Interface replacements in a nanobody designed against a Bacteroidota sigma factor sensor

The target was a Bacteroidota protein annotated as a sensor of an ECF-type sigma factor, or possibly one domain of it.

Target sequence: MKPYLILLGLLFLSFGSYAQNTSDAKIRAIKISLITDKMKLNADQATKFWPVYNQYESEMRVIWKAKGALKNERGMTAEEIIDERQKLDERTVSIKAKYKNEFLNIISAAQLNSLYLAESEFKNILINQLKK

Starting nanobody (VHH) sequence: QVQLQESGGGLVQPGGSLRLSCAASGSLSSFVLMGWYRQAPGKQRELVAAIAIFGITTYADSVKGRFTISRDNAKNTVYLQMNSLKPEDTAVYYCTALDSSTYPLYWGQGTQVTVSS

A model of the two together, with the target as the first chain:
């Protein structure tokens, strides 16, 4: 069993408010570990990549939270929800296009593909843990 | 300000062992990832091993099975056990730490490892 699956299991044993902060740190650690393993950045790349990745992750998190809020929003019509989701999808494409260019100034195209594969693997791990 | 202090480098014969240590001090931040890079003369600084705060490890292919990374979170210290050393492992070894807040990557000053017959 991959070690990060064991760590994900431990997150569901959390206790109290201190556990909430620890769970977020554990989730980020798993994601960063997958990225590190897949990309094998050299030193110059690593120094430049991580701050840009933080900016990218921050912008994507705003979108992800907004999409989550739409699922539970009362007081919106179905058409309003569809339109707002479409706007969020357009922003996602724009953010990815922007950061593709910034990443390619730092890393190779092969490494960028590995980043996207690592992010996809991370999402699948989280989804599979929640189904169990 | 975060400071990284490496120790344990030196001269060793092929087949020998060394254990590197790196203690992080300064900021209250937790380090989501700690690790080791190395730079041989005329080469780029390359990743050797990394370990996440909760124990997930990664290794360069060239060191798998010979090197073991570990960490003590209470001491903010990372260790690299290097066994079966080869002349090609000769390099300056740099400690790194990735802060969880804004992802600055911190570097130590380096420690020399020389594997020579």
């Amino acid at each position: 069993m991959k070690p990060y699956l064991i760590l994900l299991g431990l997150l569901f044993l959390s206790f109290g408010s201190y556990a909430q902060n620890t769970s977020d740190a554990k989730i980020r650690a798993i994601k960063i570990s997958l990225i590190t393993d897949k990309m094998k950045l050299n030193a110059d790349q690593a120094t430049k990549f991580w701050p840009v990745y933080n900016q990218y992750e921050s912008e994507m998190r705003v979108i992800w939270k907004a999409k989550g809020a739409l699922k539970n929003e009362r007081g919106m019509t179905a058409e309003e929800i569809i339109d707002e989701r479409q706007k969020l999808d357009e922003r996602t494409v724009s953010i990815k296009a922007k950061y593709k260019n910034e990443f390619l100034n730092i890393i190779s195209a092969a490494q960028l593909n590995s980043l996207y594969l690592a992010e996809s693997e991370f999402k699948n791990i989280l989804i599979n843990q929640l189904k169990k | 300000q975060v400071q990284l202090q490496e120790s344990g480098g030196g001269l060793v014969q092929p087949g020998g062992s060394l254990r590197l240590s790196c203690a992080a001090s300064g900021s209250l931040s937790s380090f989501v990832l700690m690790g080791w890079y190395r730079q041989a003369p005329g080469k780029q600084r390359e990743l050797v091993a990394a370990i996440a705060i909760f124990g997930i490890t990664t290794y360069a292919d060239s060191v798998k099975g010979r090197f073991t990374i570990s960490r003590d979170n209470a001491k903010n210290t990372v260790y690299l056990q290097m066994n079966s050393l080869k002349p090609e492992d000769t390099a300056v070894y740099y400690c790194t730490a990735l802060d969880s807040s804004t992802y600055p990557l911190y570097w130590g000053q380096g420690t020399q490892v020389t594997v020579s017959s």

The site comprised two helical stretches of the target, A25 to D37 and A43 to E57, and the loop between them. All structures and binding outcomes below were computational predictions, presumably reasonable but not measured. Numbering is sequential along each chain rather than by an antibody scheme, and residues are the binder's unless marked as the target's.

In the starting design, which served as the first lead, CDR1 and CDR2 lay along the first stretch, and CDR3 reached across to the second. Framework residues met the target around its N42 and A43.

A52G+L98F+S100Y likely disfavored complex formation by a wide margin. In the current lead, L98 rested on target W50, while A52 only grazed target A29 and S33, and S100 target R28. The new design could not be placed reliably on the target, so the cause remained unresolved.

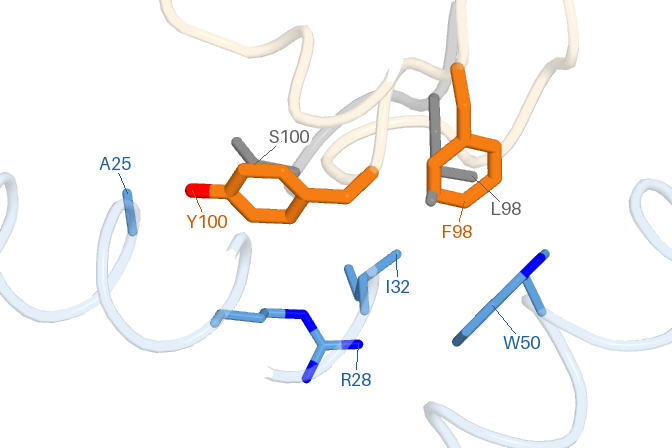
L98F and S100Y near target R28, I32 and W50, with old side chains gray, new ones orange and target residues blue. Each close-up shows one of several predicted models, with close polar atoms joined by dashes; some don't hold up in repeat predictions, and the text doesn't count them.

F54N+I56F+S100A was predicted to be strongly unfavorable for binding. In CDR2, F54 had covered target A25 and K26, and I56 target I30 and S33. Changing both may have loosened this loop's hold, but no dependable complex emerged to show it.

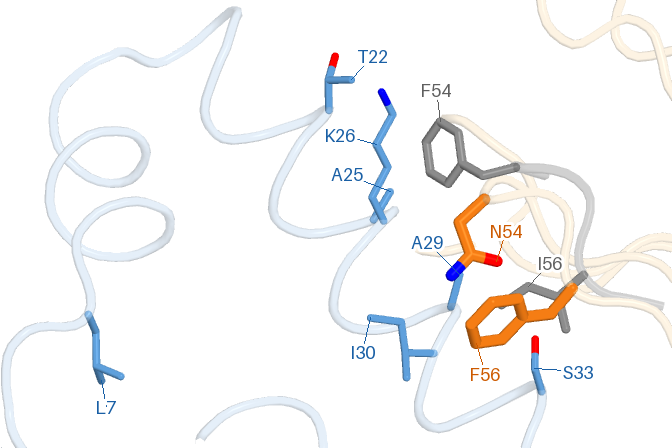
F54N and I56F near target A25, K26, I30 and S33.

The computed verdict on F54W+T102S was much worse binding. W54 enlarged the ring that had lain against target A25 and K26, while T102 in CDR3 had only brushed target N54. The binding mode became uncertain, leaving the two effects inseparable.

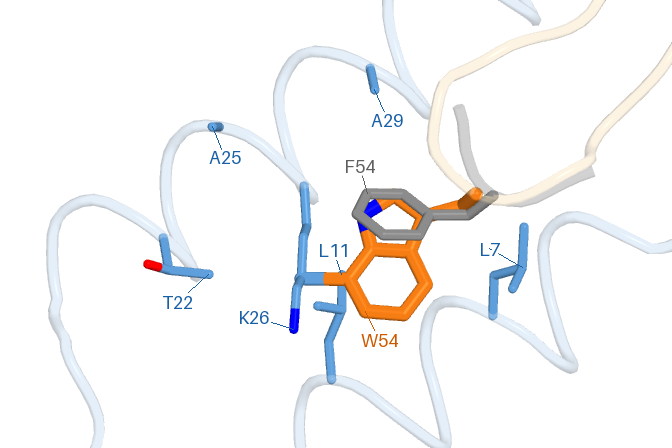
F54W beside target A25, K26 and A29.

With Y103D+L105V in place, the binder was predicted to fall far short of the current lead. In CDR3, Y103 had hydrogen-bonded to target R28 and E57 and nestled among target I32, W50, Y53 and N54, while L105 met target A46. No credible arrangement was found, plausibly because a short, charged aspartate could not cover the surface that the ring had.

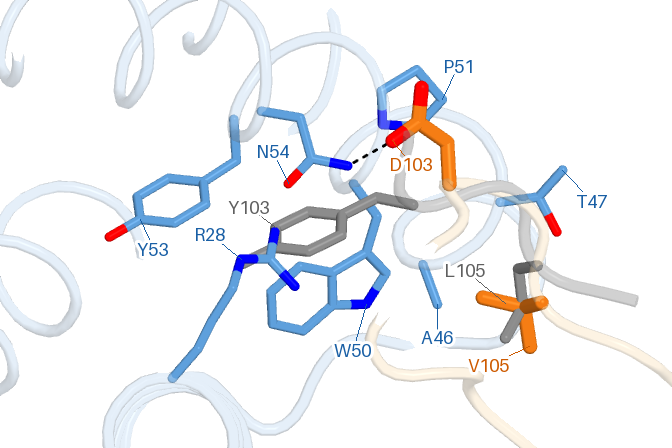
Y103D and L105V with target R28, A46, W50 and Y53.

In terms of modelled binding, F54D+S100D+L105F was a large step backward. It put a charge where F54 had met target A25 and K26, another near target R28, and a bulkier group by target A46. Without a trustworthy complex, none could be singled out.

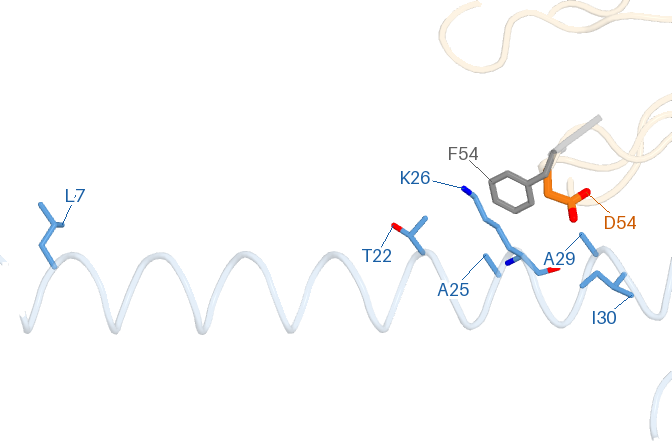
F54D near target A25, K26 and I30.

F54Y+T58K likely disfavored complex formation. T58 in CDR2 had hydrogen-bonded to target D37, and Y54 added a hydroxyl to the ring by target A25 and K26. Lysine could in principle pair with that aspartate, but the binder's placement was too uncertain to show any new contact.

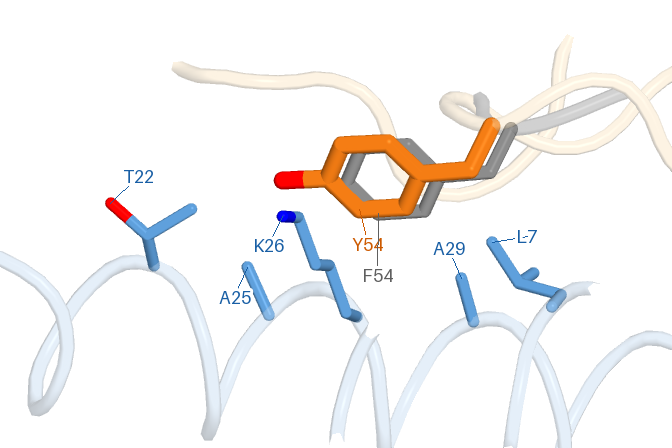
F54Y alongside target A25, K26 and A29.

L33Q+S100D was computed to be favorable for binding, and this design became the current lead. Q33 in CDR1 kept leucine's contacts with target I32 and T36 and added a hydrogen bond to that threonine. D100 in CDR3 turned a glancing contact with target R28 into a salt bridge. Together these polar pairings apparently outweighed the loss of the hydrogen bond from T58 to target D37.

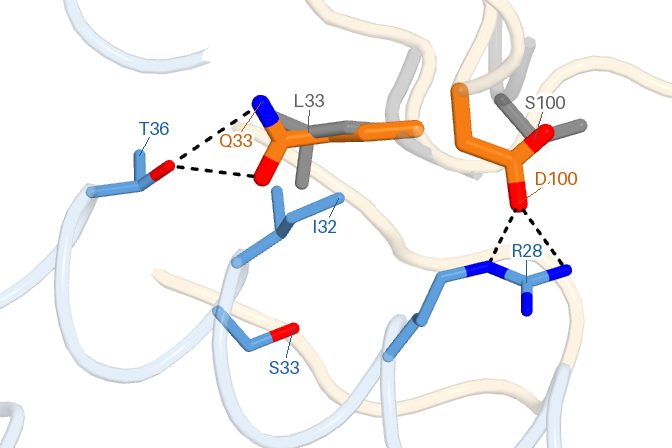
L33Q and S100D with target R28, I32 and T36.

For L98W+T102L, the predicted verdict was weaker binding. L98 had lain against target I32 and W50, whereas W98 scarcely reached the latter, and the formerly peripheral position 102 took over both contacts. The salt bridge to target R28 and hydrogen bonds to target E57 and T47 disappeared, suggesting that the added bulk had shifted the binder.

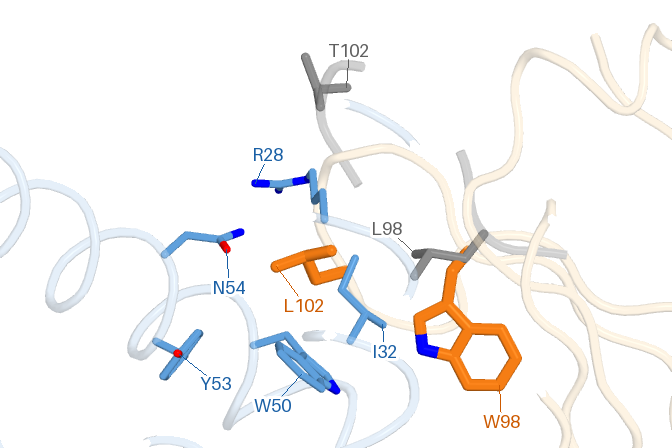
T102L and L98W near target I32 and W50, with the old binder superimposed on the new pose.

With Y59W+L98F in place, the binder greatly underperformed the current lead in the predictions. Position 59 in CDR2 stayed at the fringe of target K40, and F98 retained contact with target I32 and W50. Y103, however, lost contact with target I32. Crowding by the new ring was possible, though so small a change hardly explained the size of the drop.

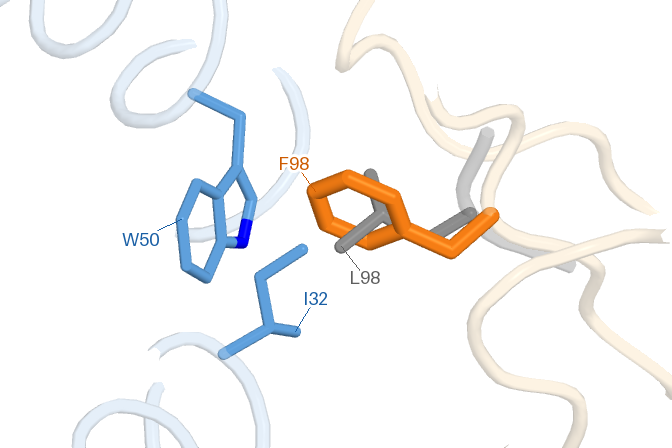
L98F with target I32 and W50.

In terms of predicted binding, F54D+S101Y was a major setback. D54 only skimmed target K26, A29 and I30, giving up the ring's packing against target A25 and K26 without forming a salt bridge. Y101 in CDR3 remained marginal, near target R28 and N54, and seemingly offered no compensation.

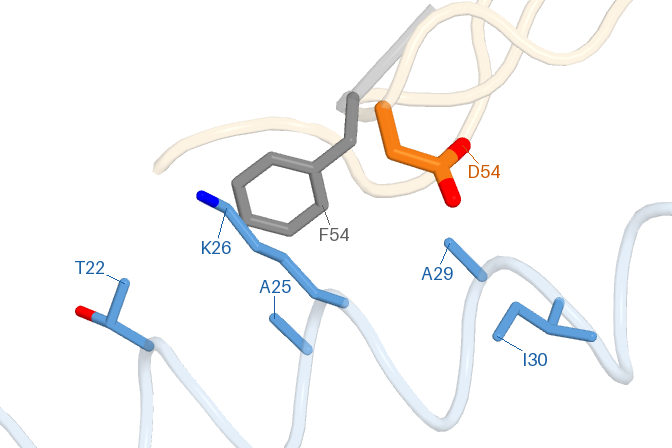
F54D among target A25, K26, A29 and I30.

I56E+D100Q likely left complex formation about unchanged, and it was not carried forward. E56 kept contact with target S33 but not I30, and Q100 gave up the salt bridge to target R28. The contacts did not explain why these losses were tolerated, but the salt bridge appeared dispensable in this combination.

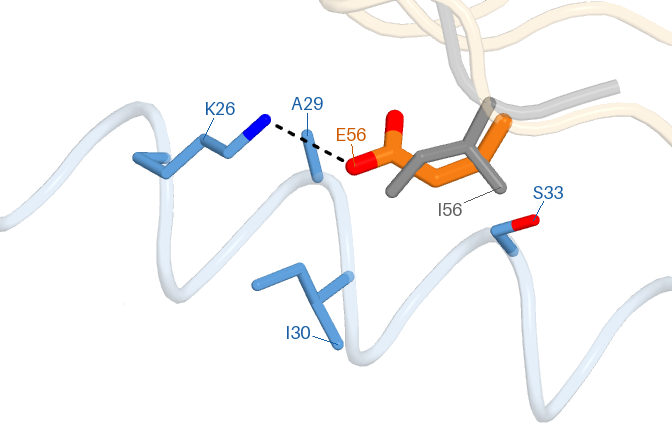
I56E near target K26, I30 and S33.

V32I+L105M was modelled as favorable for binding, and both replacements entered the current lead. Binder I32 in CDR1 met target A29 and I32, as valine had, with a slightly larger side chain. The flexible M105 extended leucine's contact with target A46 to target T47. Fuller packing at either position may have outweighed the lost hydrogen bond between Y103 and target E57.

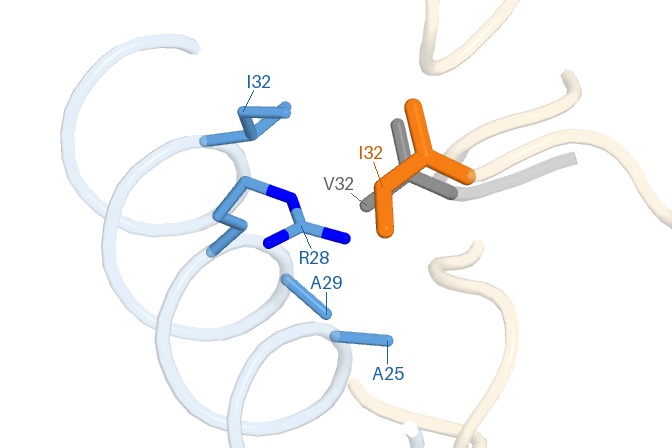
V32I beside target R28, A29 and I32.

The modelled verdict on F54T+L98A was poorer binding. T54 kept target K26 but lost target L7 and A25, and A98 no longer reached target I32 or W50. Y103 also left those two residues, suggesting that L98 had helped to seat it. The salt bridge to target R28 gave way to a backbone hydrogen bond, and new packing against target R28 and K40 did not make up the difference.

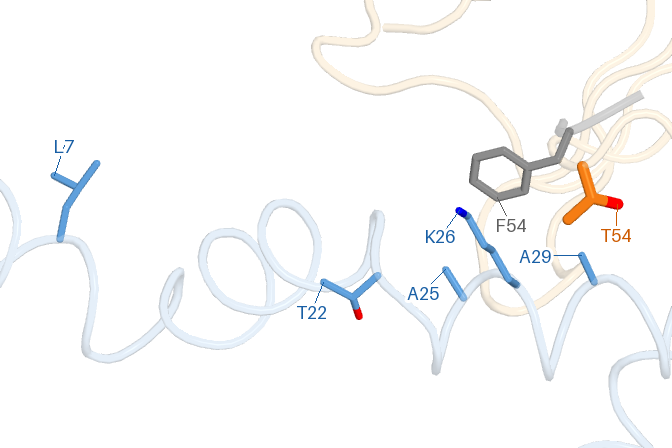
F54T with target L7, A25 and K26.

With I32V+L98I in place, the binder was expected to trail the current lead by far. Restoring valine preserved the partners of position 32, but I98 held only target W50 and lost target I32, and M105 withdrew from target T47. Isoleucine branches nearer the backbone than leucine, so shape may have mattered at position 98, although the reversion could also have contributed.

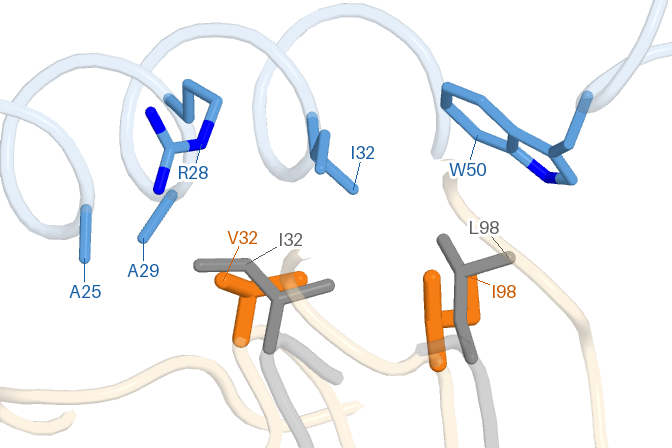
I32V and L98I near target A29, I32 and W50.

In terms of computed binding, T58S+Y103F+M105A was a long step back. All three replacements trimmed interface side chains: T58 had contacted target T36 and D37, Y103 target I32, W50 and N54, and M105 target A46 and T47. No reliable complex remained, so the value of the tyrosine hydroxyl alone stayed unknown.

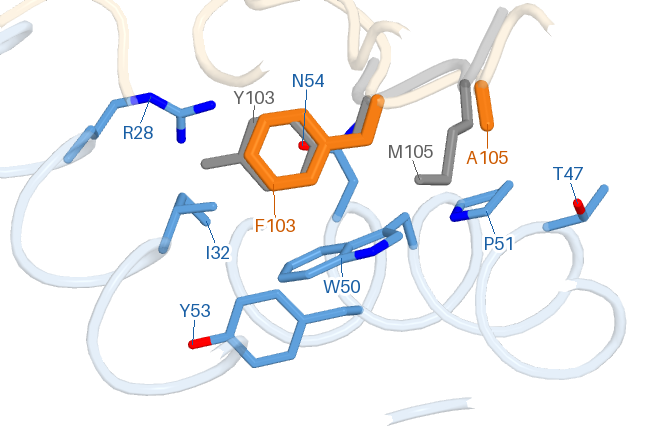
Y103F and M105A with target I32, T47, W50 and N54.

F54N+T102S+P104E likely favored complex formation, and this design became the current lead. Binder N54 traded the ring's contacts with target L7 and A25 for a hydrogen bond to the backbone of target K26, while lying against target K26 and A29. In CDR3, S102 and S101 both gained backbone hydrogen bonds to target N54. Binder I32 gained contact with target R28, and L98 lost target I32. Position 104 made no lasting contact before or after, but removing proline may have let the loop adjust. F54N and T102S had each appeared in poorer designs, so their value probably depended on context.

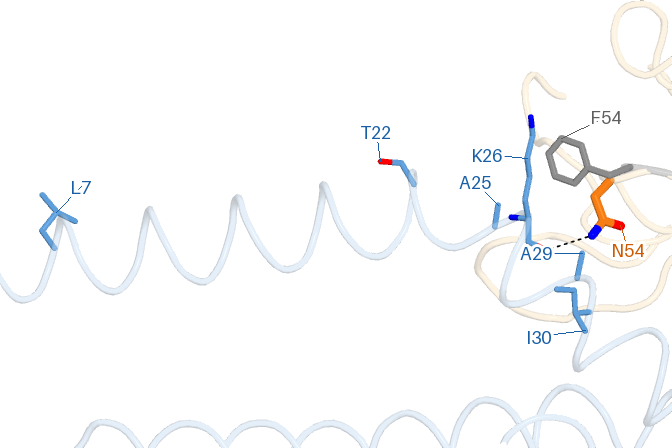
F54N beside target A25, K26 and A29.

A52L+D100Y was predicted to be unfavorable for binding. L52 in CDR2 pressed against target A29, I32 and S33, where alanine had made little contact, and Y100 met target A25 and hydrogen-bonded to target R28. However, the salt bridge was lost, as was the bond from binder N54 to the target K26 backbone. The larger side chains may have gained contact at their neighbors' expense.

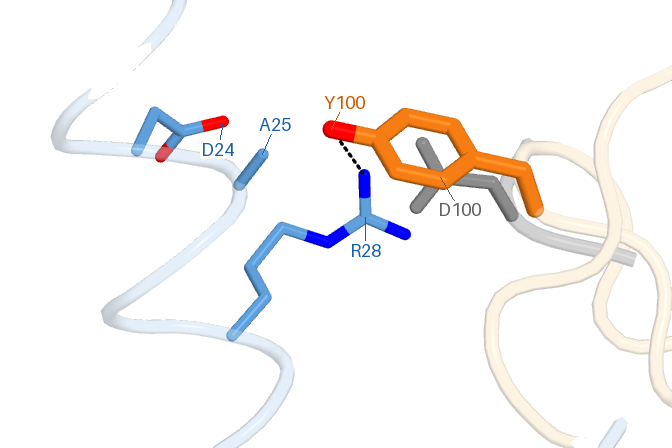
D100Y with target D24, A25 and R28.

For Q33T+I56N, the computed verdict was much weaker binding. The shorter T33 lost target T36 altogether and only grazed target I32. N56 exchanged packing against target I30 and S33 for a hydrogen bond to that serine. Binder N54 also let go of target K26, and S101 lost its bond to target N54, consistent with a wider loosening.

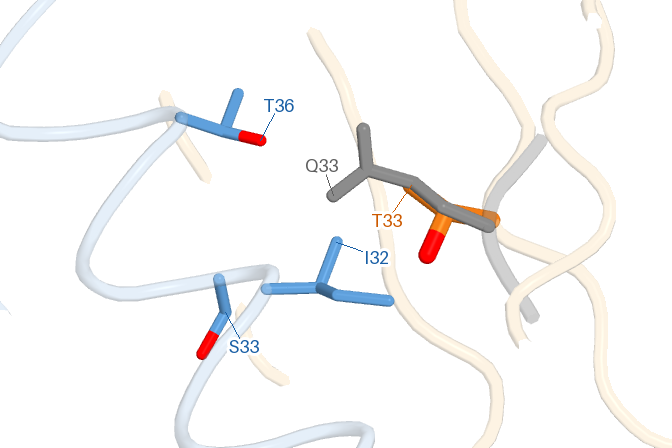
Q33T near target I32, S33 and T36.

The best design overall carried V32I+L33Q+F54N+S100D+T102S+P104E+L105M. It was predicted to bind far better than the starting design, with a confidently modelled interface.

Final sequence: QVQLQESGGGLVQPGGSLRLSCAASGSLSSFIQMGWYRQAPGKQRELVAAIAINGITTYADSVKGRFTISRDNAKNTVYLQMNSLKPEDTAVYYCTALDDSSYEMYWGQGTQVTVSS

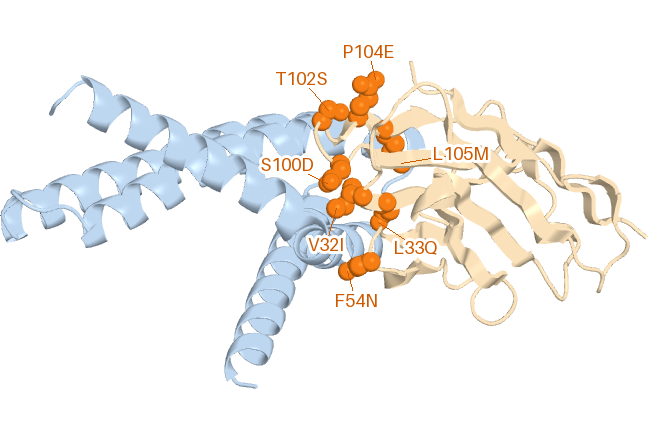
The whole final complex, with the target pale blue, the binder pale orange and side chains that differ from the start as orange spheres.

Overall, the predictions favored closely fitted packing: L98 and Y103 against target W50, isoleucine at 32 against target A29 and I32, and methionine at 105 along target A46 and T47. Around these they favored polar partners, namely Q33 for target T36, binder N54 for the target K26 backbone, and CDR3 backbone bonds to target N54. D100 suited target R28 and I56 suited target I30 and S33, although I56E+D100Q was tolerated. The framework contacts of Y37, Q44, R45 and W107 with target N42, A43 and T47 were present at both start and finish, but these residues were never varied. Because replacements always came in groups, individual preferences remained inferences. The designs predicted to bind worse pointed to avoiding replacement of L98 or Y103, short side chains at 33 or 105, aspartate or larger rings at 54, and added bulk at 52 and 100.